# Tuning a nanobody against a Holdemanella kinase family protein

The target is a nucleoside/nucleotide kinase family protein from Holdemanella.

Target sequence: MKMMNKFIVNGNEVNAYYSSNDINDVLIPLLKRWIHIYETKKKRVIVYLAACPGSGKSTLALFLEELFKSLNASCTFQTIGMDGFHFYNDYLKKHDLLNEKGSRNTFDVEKLKSYILKTKEEDCFWPIYSRMVHNPIENQVYIQSDIVLIEGNYLLSKDAPWNELLPLCDDSVFLNVDPSILKERLIKRKSLSIGLDKAIHFYEQSDSKNIQYVLNSKQCPNIEIELSTR

Starting nanobody, numbered sequentially along the chain: QVQLVETGGGSVQAGDSLTLSCAASERNAFSVDAGWYRQVPGKEREPVAALAGSGDITNYADSVEGRFTISRDNAKNTMYLRMSSLKPEDTAVYYCAAVKLRSSLYQSLYWGQGTQVTVSS

Predicted starting complex, target first:
């Protein structure tokens, strides 16, 4: 049976990446942990999922949504990414940051902080990043669940202004992936659009620097996880 | 499932104007992102113009900026591409496309079947 084939062909990754041991020993316990936090707090639970570029954090977040349905919990769960908090292109151009898009300096962290604070107290809309207009688009995803997982590369960074975010969550998770796997995966994916030589160059000029930054700047999460090959 | 139907293509002379329409089968088809692409035989489909669902953010290819205008009419559930000062280089099959959110982290892209625009010298 095929479900969302185009994203999941990318897409079939959800089913192919997670072993029975990962599901039973890591992922289900994480979901049950967050359910317990919600039952104790009796208010919205905010969870951070951070990882390096290429780690598959968005795929994991989507899989966690599907896995949560199987638990028949009385509370609700949803995920959201931080990519909608890029600065708009006009700002990036004015500050000579457009060629660094995706790096820690290209996100409006003050806006992200404001949205997280609001989300802790009420239902609200979040922006997404549009690949067609190459900018954020406001008010696209309605946040209304009891447990909200926010995924993003820099959520655990110790450096200002990112360092103001970690105190705002109820739980924090870092997904570890060996950097050699990240390199191989990122180059392969990029090479499909620009060819191998250009993909290697792009990795060396951008992705590798962002990976090193995430690893060197992350604060200690509540939980670190490593899954089987992804 | 979203169906997109382009109309308004045809043959015109250089310097003429032409407006393409894209009608959608679902009311909220253009609520996230929508746009126009074009394809010359033997080449890859290229972006021409895009419009955010909010209606306030656009993106145009350099080759058409200042000459083409993307717009939307929510009451008619239709997206438009007004093309002015047409050049022979604008000759292509034009496709409309729309984005739909499947989840908070998953976006799908839907295509029309295309309409031919031919610009003669």
């Amino acid at each position: 049976m095929k479900m969302m084939n185009k994203f999941i062909v990318n897409g079939n990754e959800v089913n192919a990446y997670y072993s029975s041991n990962d599901i039973n020993d890591v992922l289900i316990p994480l979901l049950k942990r967050w359910i317990h936090i919600y039952e104790t707090k009796k208010k919205r639970v905010i969870v951070y999922l951070a990882a390096c570029p290429g780690s598959g954090k968005s795929t994991l977040a989507l899989f966690l949504e599907e896995l949560f349905k199987s638990l028949n919990a009385s509370c609700t769960f949803q995920t959201i990414g931080m990519d909608g908090f890029h600065f708009y292109n006009d700002y990036l151009k004015k500050h000579d940051l457009l060629n660094e898009k995706g790096s820690r300096n290209t996100f409006d962290v003050e806006k992200l902080k404001s949205y997280i604070l609001k989300t802790k107290e009420e239902d609200c809309f979040w922006p997404i990043y549009s690949r067609m207009v190459h900018n954020p688009i406001e008010n696209q995803v309605y946040i209304q669940s009891d447990i909200v997982l926010i995924e993003g590369n820099y959520l655990l960074s110790k450096d200002a202004p990112w360092n103001e975010l970690l105190p705002l969550c109820d739980d924090s998770v870092f997904l570890n992936v060996d950097p050699s796997i990240l390199k191989e995966r990122l180059i392969k994916r990029k090479s499909l659009s620009i060819g191998l030589d250009k993909a290697i160059h792009f990795y060396e000029q951008s992705d590798s620097k962002n990976i090193q930054y995430v690893l060197n700047s992350k604060q200690c999460p509540n939980i670190e996880i490593e899954l089987s090959t992804r | 499932q979203v169906q997109l139907v382009e109309t308004g293509g045809g043959s015109v002379q250089a310097g003429d104007s032409l407006t393409l329409s894209c009608a959608a089968s679902e009311r909220n088809a253009f609520s996230v992102d929508a746009g126009w692409y074009r394809q010359v035989p033997g080449k890859e489909r290229e972006p021409v113009a895009a419009l955010a669902g909010s209606g306030d953010i656009t993106n145009y290819a350099d080759s058409v900026e200042g000459r083409f205008t993307i717009s939307r009419d929510n009451a008619k559930n239709t997206m438009y591409l007004r093309m002015s000062s047409l050049k022979p280089e604008d000759t292509a099959v034009y496709y409309c496309a729309a984005v739909k959110l499947r989840s908070s982290l998953y976006q799908s892209l839907y295509w029309g079947q295309g309409t031919q625009v031919t610009v003669s010298s």

All structures and binding outcomes here are computed predictions, not measurements.

## Trial 1: A34->M and S104->M

Do A34->M in CDR1 and S104->M in CDR3 give better affinity than the starting design has?

Result: No, predicted affinity is far poorer. Originally, binder A34 grazes target M132, while S104 hydrogen-bonds to the backbone of target T79 and rests against I80 and V141. The variant cannot be placed reliably. Crowding by methionine is plausible, but either mutation could be responsible.

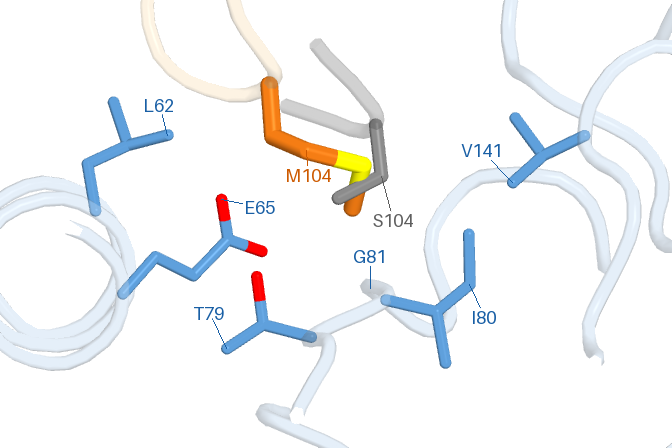
S104->M overlaid on the earlier pose, with the old side chain gray, the new one orange, and target residues including T79, I80 and V141 blue. Throughout, dashed lines are the polar contacts of just the one model drawn; the text counts only contacts that most of the models share.

## Trial 2: D33->W and R102->F

Do D33->W in CDR1 and R102->F in CDR3 leave binding unchanged?

Result: No, predicted binding drops sharply, and no dependable complex emerges. Binder D33 ordinarily hydrogen-bonds to target S130 and lies against M132, whereas R102 has no stable partner. Replacing the small polar aspartate is therefore the likelier cause, though the pairing prevents certainty.

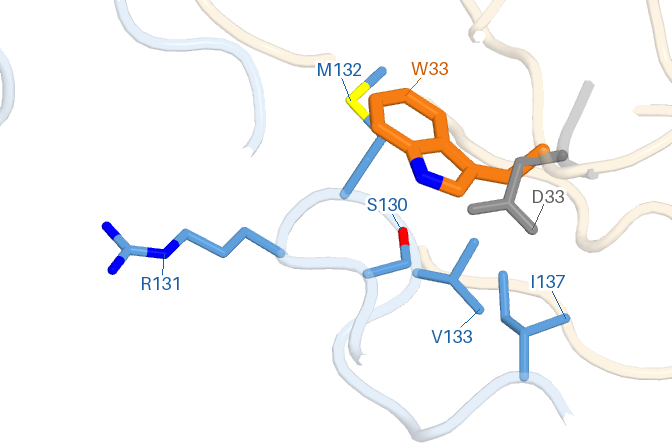
D33->W beside target S130, R131 and M132.

## Trial 3: A97->M

Does A97->M, at the base of CDR3, weaken the interaction?

Result: Yes, the modelled interaction weakens. Methionine presses against target M132, which alanine only brushes, while binder V99 loses its contact there. The long side chain may disturb the fit around M132.

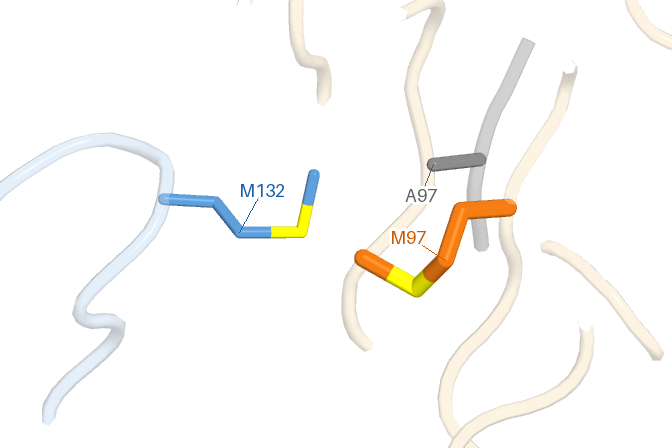
A97->M beside target M132.

## Trial 4: S54->N and Y106->A

Is the variant with S54->N in CDR2 and Y106->A in CDR3 an improvement on the best design so far?

Result: Yes, a predicted improvement, and both mutations carry forward. Binder position 54 has no lasting contact before or after. At 106, tyrosine's contact with target F7 gives way to alanine's with helical L62. A small side chain may seat the loop better, but neither mutation is tested alone.

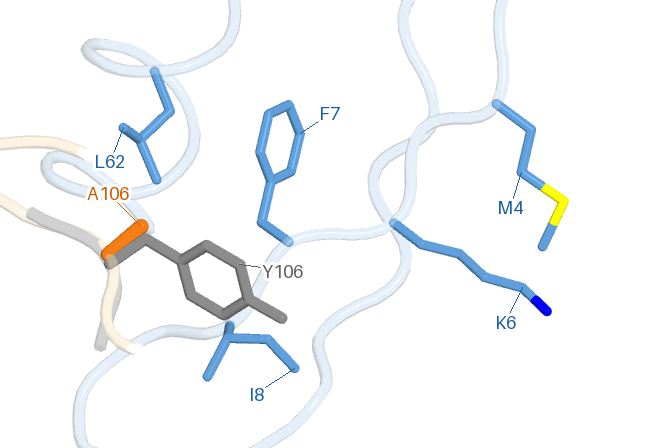
Y106->A with target F7, I8 and L62.

## Trial 5: A34->G

Does A34->G in CDR1 retain, exceed or fall short of the binding of the best design so far?

Result: It roughly retains predicted binding and is not adopted. Both residues only skim target M132, so alanine's methyl group seems to contribute little.

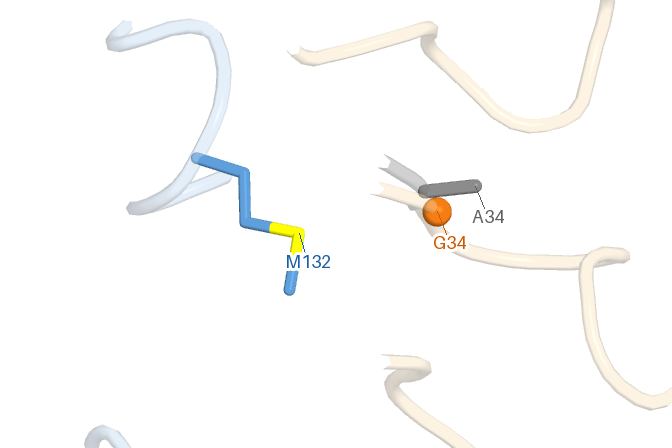
A34->G near target M132.

## Trial 6: A97->V

True or false: would A97->V in CDR3 boost affinity?

Result: False; computed affinity stays about level, and A97 remains. Valine makes fuller contact with target M132 without displacing binder V99. This compact side chain appears easier to accommodate than methionine, yet the added packing brings no evident benefit.

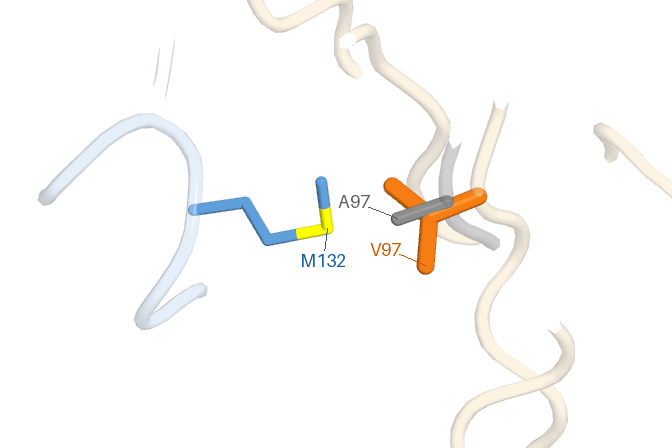
A97->V beside target M132.

## Trial 7: L105->V

Does L105->V in CDR3 give better affinity than the best design so far has?

Result: No, predicted affinity is poorer. Leucine reaches target L62, I80 and E151, whereas valine keeps only the first two. The shorter side chain probably leaves this space between helix and strands underfilled.

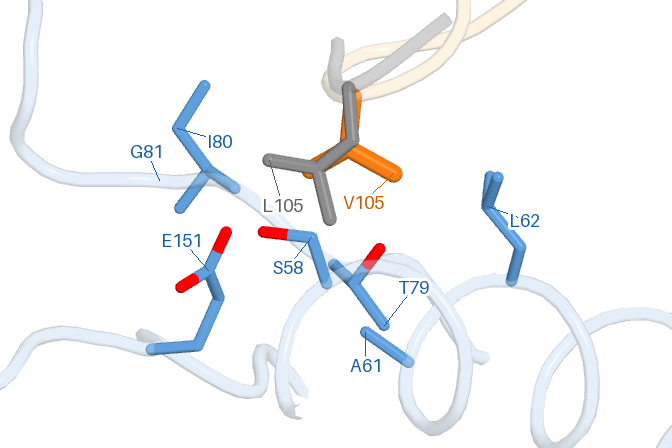
L105->V among target L62, I80 and E151.

## Trial 8: R102->T

Does R102->T in CDR3 leave binding unchanged?

Result: Yes, modelled binding is essentially unchanged, and R102 stays. Neither residue engages the target consistently, which suggests that the positive charge matters little here.

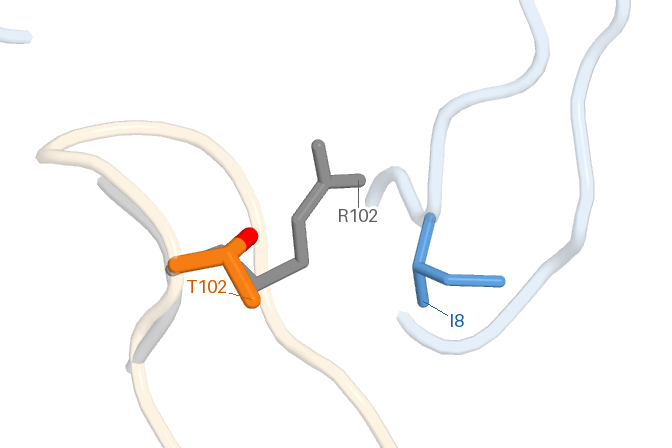
R102->T with target I8.

## Trial 9: V32->P

Does V32->P in CDR1 weaken the interaction?

Result: No, the predicted interaction is essentially unaffected, and V32 stays. Valine lightly touches target I128, I137 and Q140, while proline sits more snugly against I128 and Q140. Either compact nonpolar residue seems acceptable.

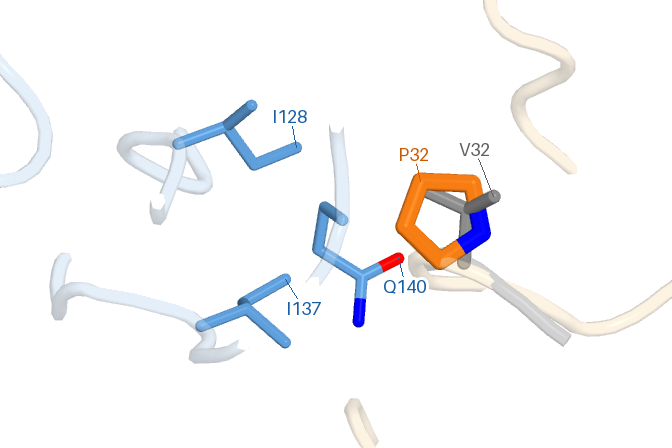
V32->P near target I128, I137 and Q140.

## Trial 10: I57->L

Is I57->L in CDR2 an improvement on the best design so far?

Result: Yes, it is predicted to improve binding and is kept. Isoleucine rests against target V133 and N135, while leucine spreads lighter contacts over those two, Y88 and P136. Elsewhere, binder D33 gains a hydrogen bond to the backbone of target R131, and binder V99 loses its packing against target M132. Moving the side chain's branch may let the nanobody settle into that new bond.

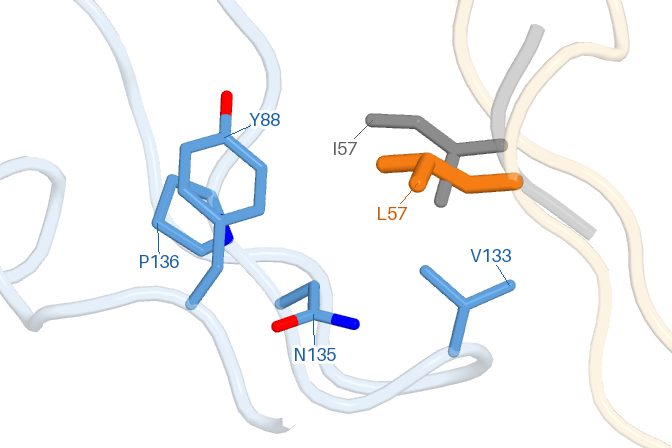
I57->L with target Y88, V133, N135 and P136.

## Trial 11: G53->L

Does G53->L in CDR2 retain, exceed or fall short of the binding of the best design so far?

Result: Its predicted binding falls short. Glycine grazes target I137, and leucine adds only a faint touch on Q140. Binder V99 regains target M132, but binder D33 loses its packing against target S130 and its bond to R131, and binder L101 loses target I128. The added bulk may shift neighbouring loops.

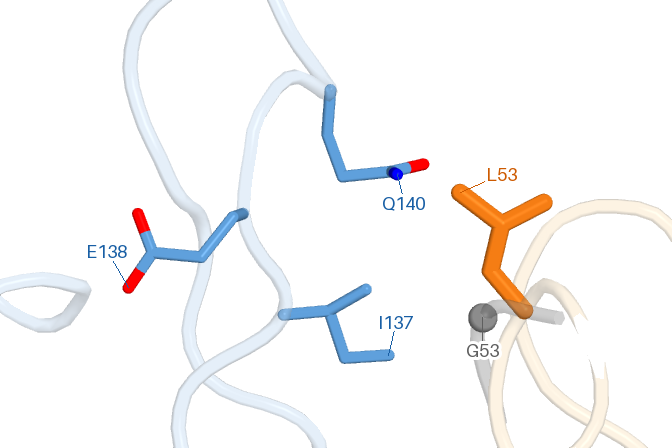
G53->L near target I137, E138 and Q140.

## Trial 12: V32->S

True or false: would V32->S in CDR1 boost affinity?

Result: False; predicted affinity goes down. Serine replaces valine's light contacts with a hydrogen bond to target Q140, and binder Y37 meets target M132. However, binder D33 loses its bond to target R131. Polar groups must give up water to pair, so the new bond may not repay that loss.

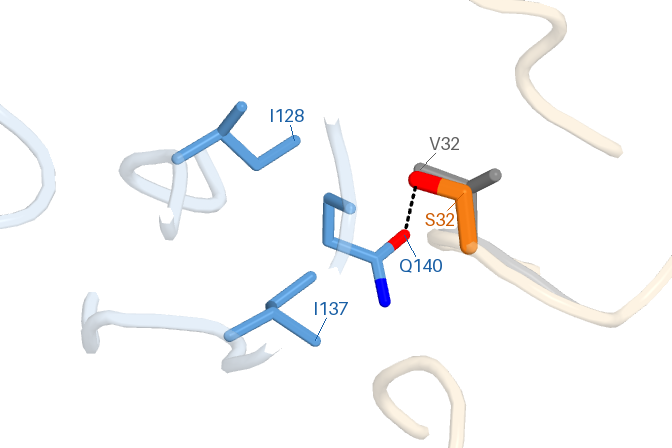
V32->S beside target I128, I137 and Q140.

## Trial 13: G35->A and A52->F

Do G35->A in CDR1 and A52->F in CDR2 give better affinity than the best design so far has?

Result: No, computed affinity is far poorer, and the binder's placement becomes uncertain. Beforehand, G35 just reaches target M132, and A52 nestles against target V133 and I137. A phenyl ring may not fit there, although the added methyl at 35 could also interfere.

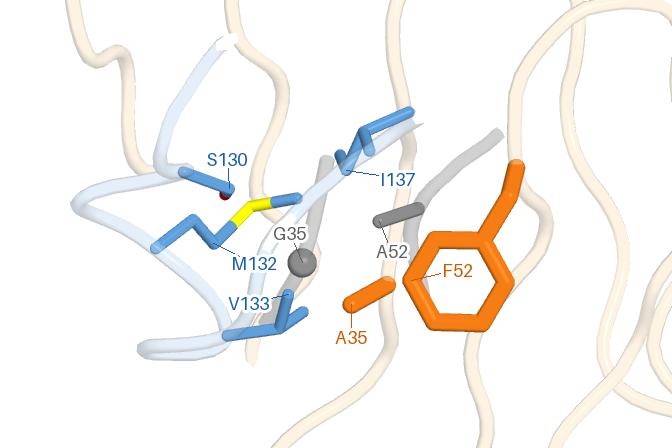
A52->F and G35->A with target M132, V133 and I137.

## Trial 14: L105->H

Does L105->H in CDR3 leave binding unchanged?

Result: No, predicted binding goes down. Histidine keeps leucine's partners, adds packing against target S58, T79 and G81, and hydrogen-bonds to T79, E151 and the G81 backbone. Binder Y37, L57 and V99 also gain contacts, but D33 loses its packing against target S130 and its bond to R131. Those losses, or the cost of burying a polar ring beside target L62 and I80, may outweigh the gains.

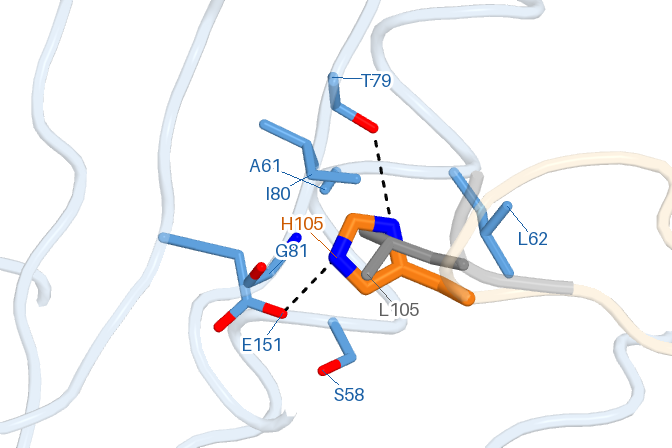
L105->H among target L62, T79, I80, G81 and E151.

## Trial 15: S103->K

Does S103->K in CDR3 weaken the interaction?

Result: Yes, the modelled interaction weakens. Serine brushes target L62 and E65, whereas lysine brushes Q78 and forms no salt bridge with E65. Binder D33 loses its bond to target R131, and binder Q107 loses a backbone-to-backbone hydrogen bond with target I8. The long, charged side chain may unsettle the pose.

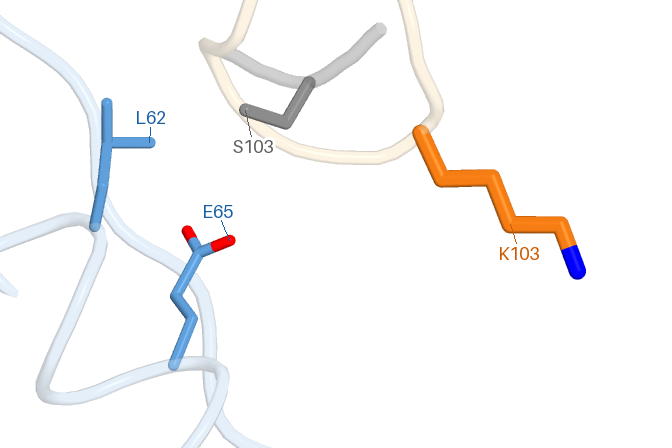
S103->K near target L62 and E65.

## Trial 16: S104->G

Is S104->G in CDR3 an improvement on the best design so far?

Result: Yes, a predicted improvement, and it is kept. Serine hydrogen-bonds to the side chain and backbone of target T79 and lies against I80 and V141. Glycine merely skims these and I128, and the bond between binder Q107 and target I8 disappears. The contacts do not explain the gain, though glycine may permit a more relaxed turn.

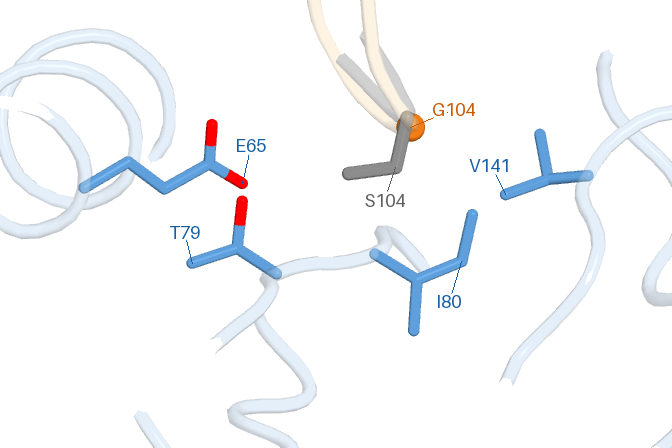
S104->G beside target T79, I80 and V141.

## The final design

The best design overall combines S54->N, I57->L, S104->G and Y106->A. It is predicted to bind far better than the starting nanobody, with a confidently modelled interface.

Final sequence: QVQLVETGGGSVQAGDSLTLSCAASERNAFSVDAGWYRQVPGKEREPVAALAGNGDLTNYADSVEGRFTISRDNAKNTMYLRMSSLKPEDTAVYYCAAVKLRSGLAQSLYWGQGTQVTVSS

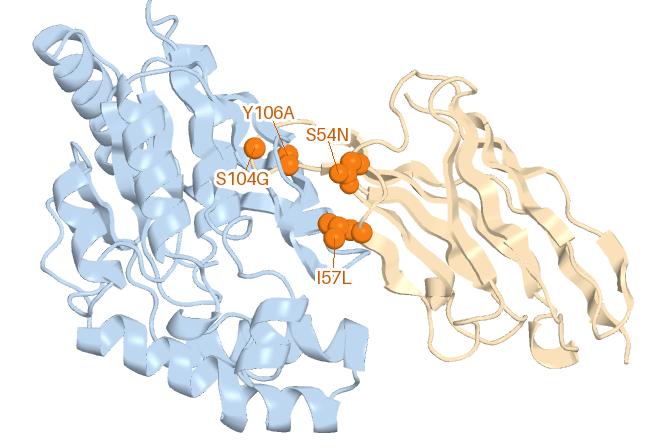
The final complex, with the target pale blue, the binder pale orange, and side chains that differ from the start as orange spheres.

## What this target wants from a binder

The predictions favor a close fit around target residues 130 to 137. Binder D33 supplies a short polar side chain that hydrogen-bonds to target S130 and the R131 backbone. Small binder residues cover the hydrophobic surface, with A50 against target M132 and A52 against V133 and I137. Binder L57, preferred over isoleucine, ends up against target Y88 and V133, while binder N59 hydrogen-bonds to the target's M132 backbone.

In CDR3, the predictions favor leucines, with L101 against target I128 and Q140, and L105 against target L62, I80 and E151. Small neighbours suit L105: glycine at 104 and probably alanine at 106.

The predictions argue against shortening binder L105, placing polar residues at 32 or 105, or putting long side chains at 53, 97 or 103. Paired mutations also suggest caution with extra bulk at 33 to 35, 52 and 104. More contacts alone do not ensure better predicted binding, especially when binder D33 loses its hold on target R131.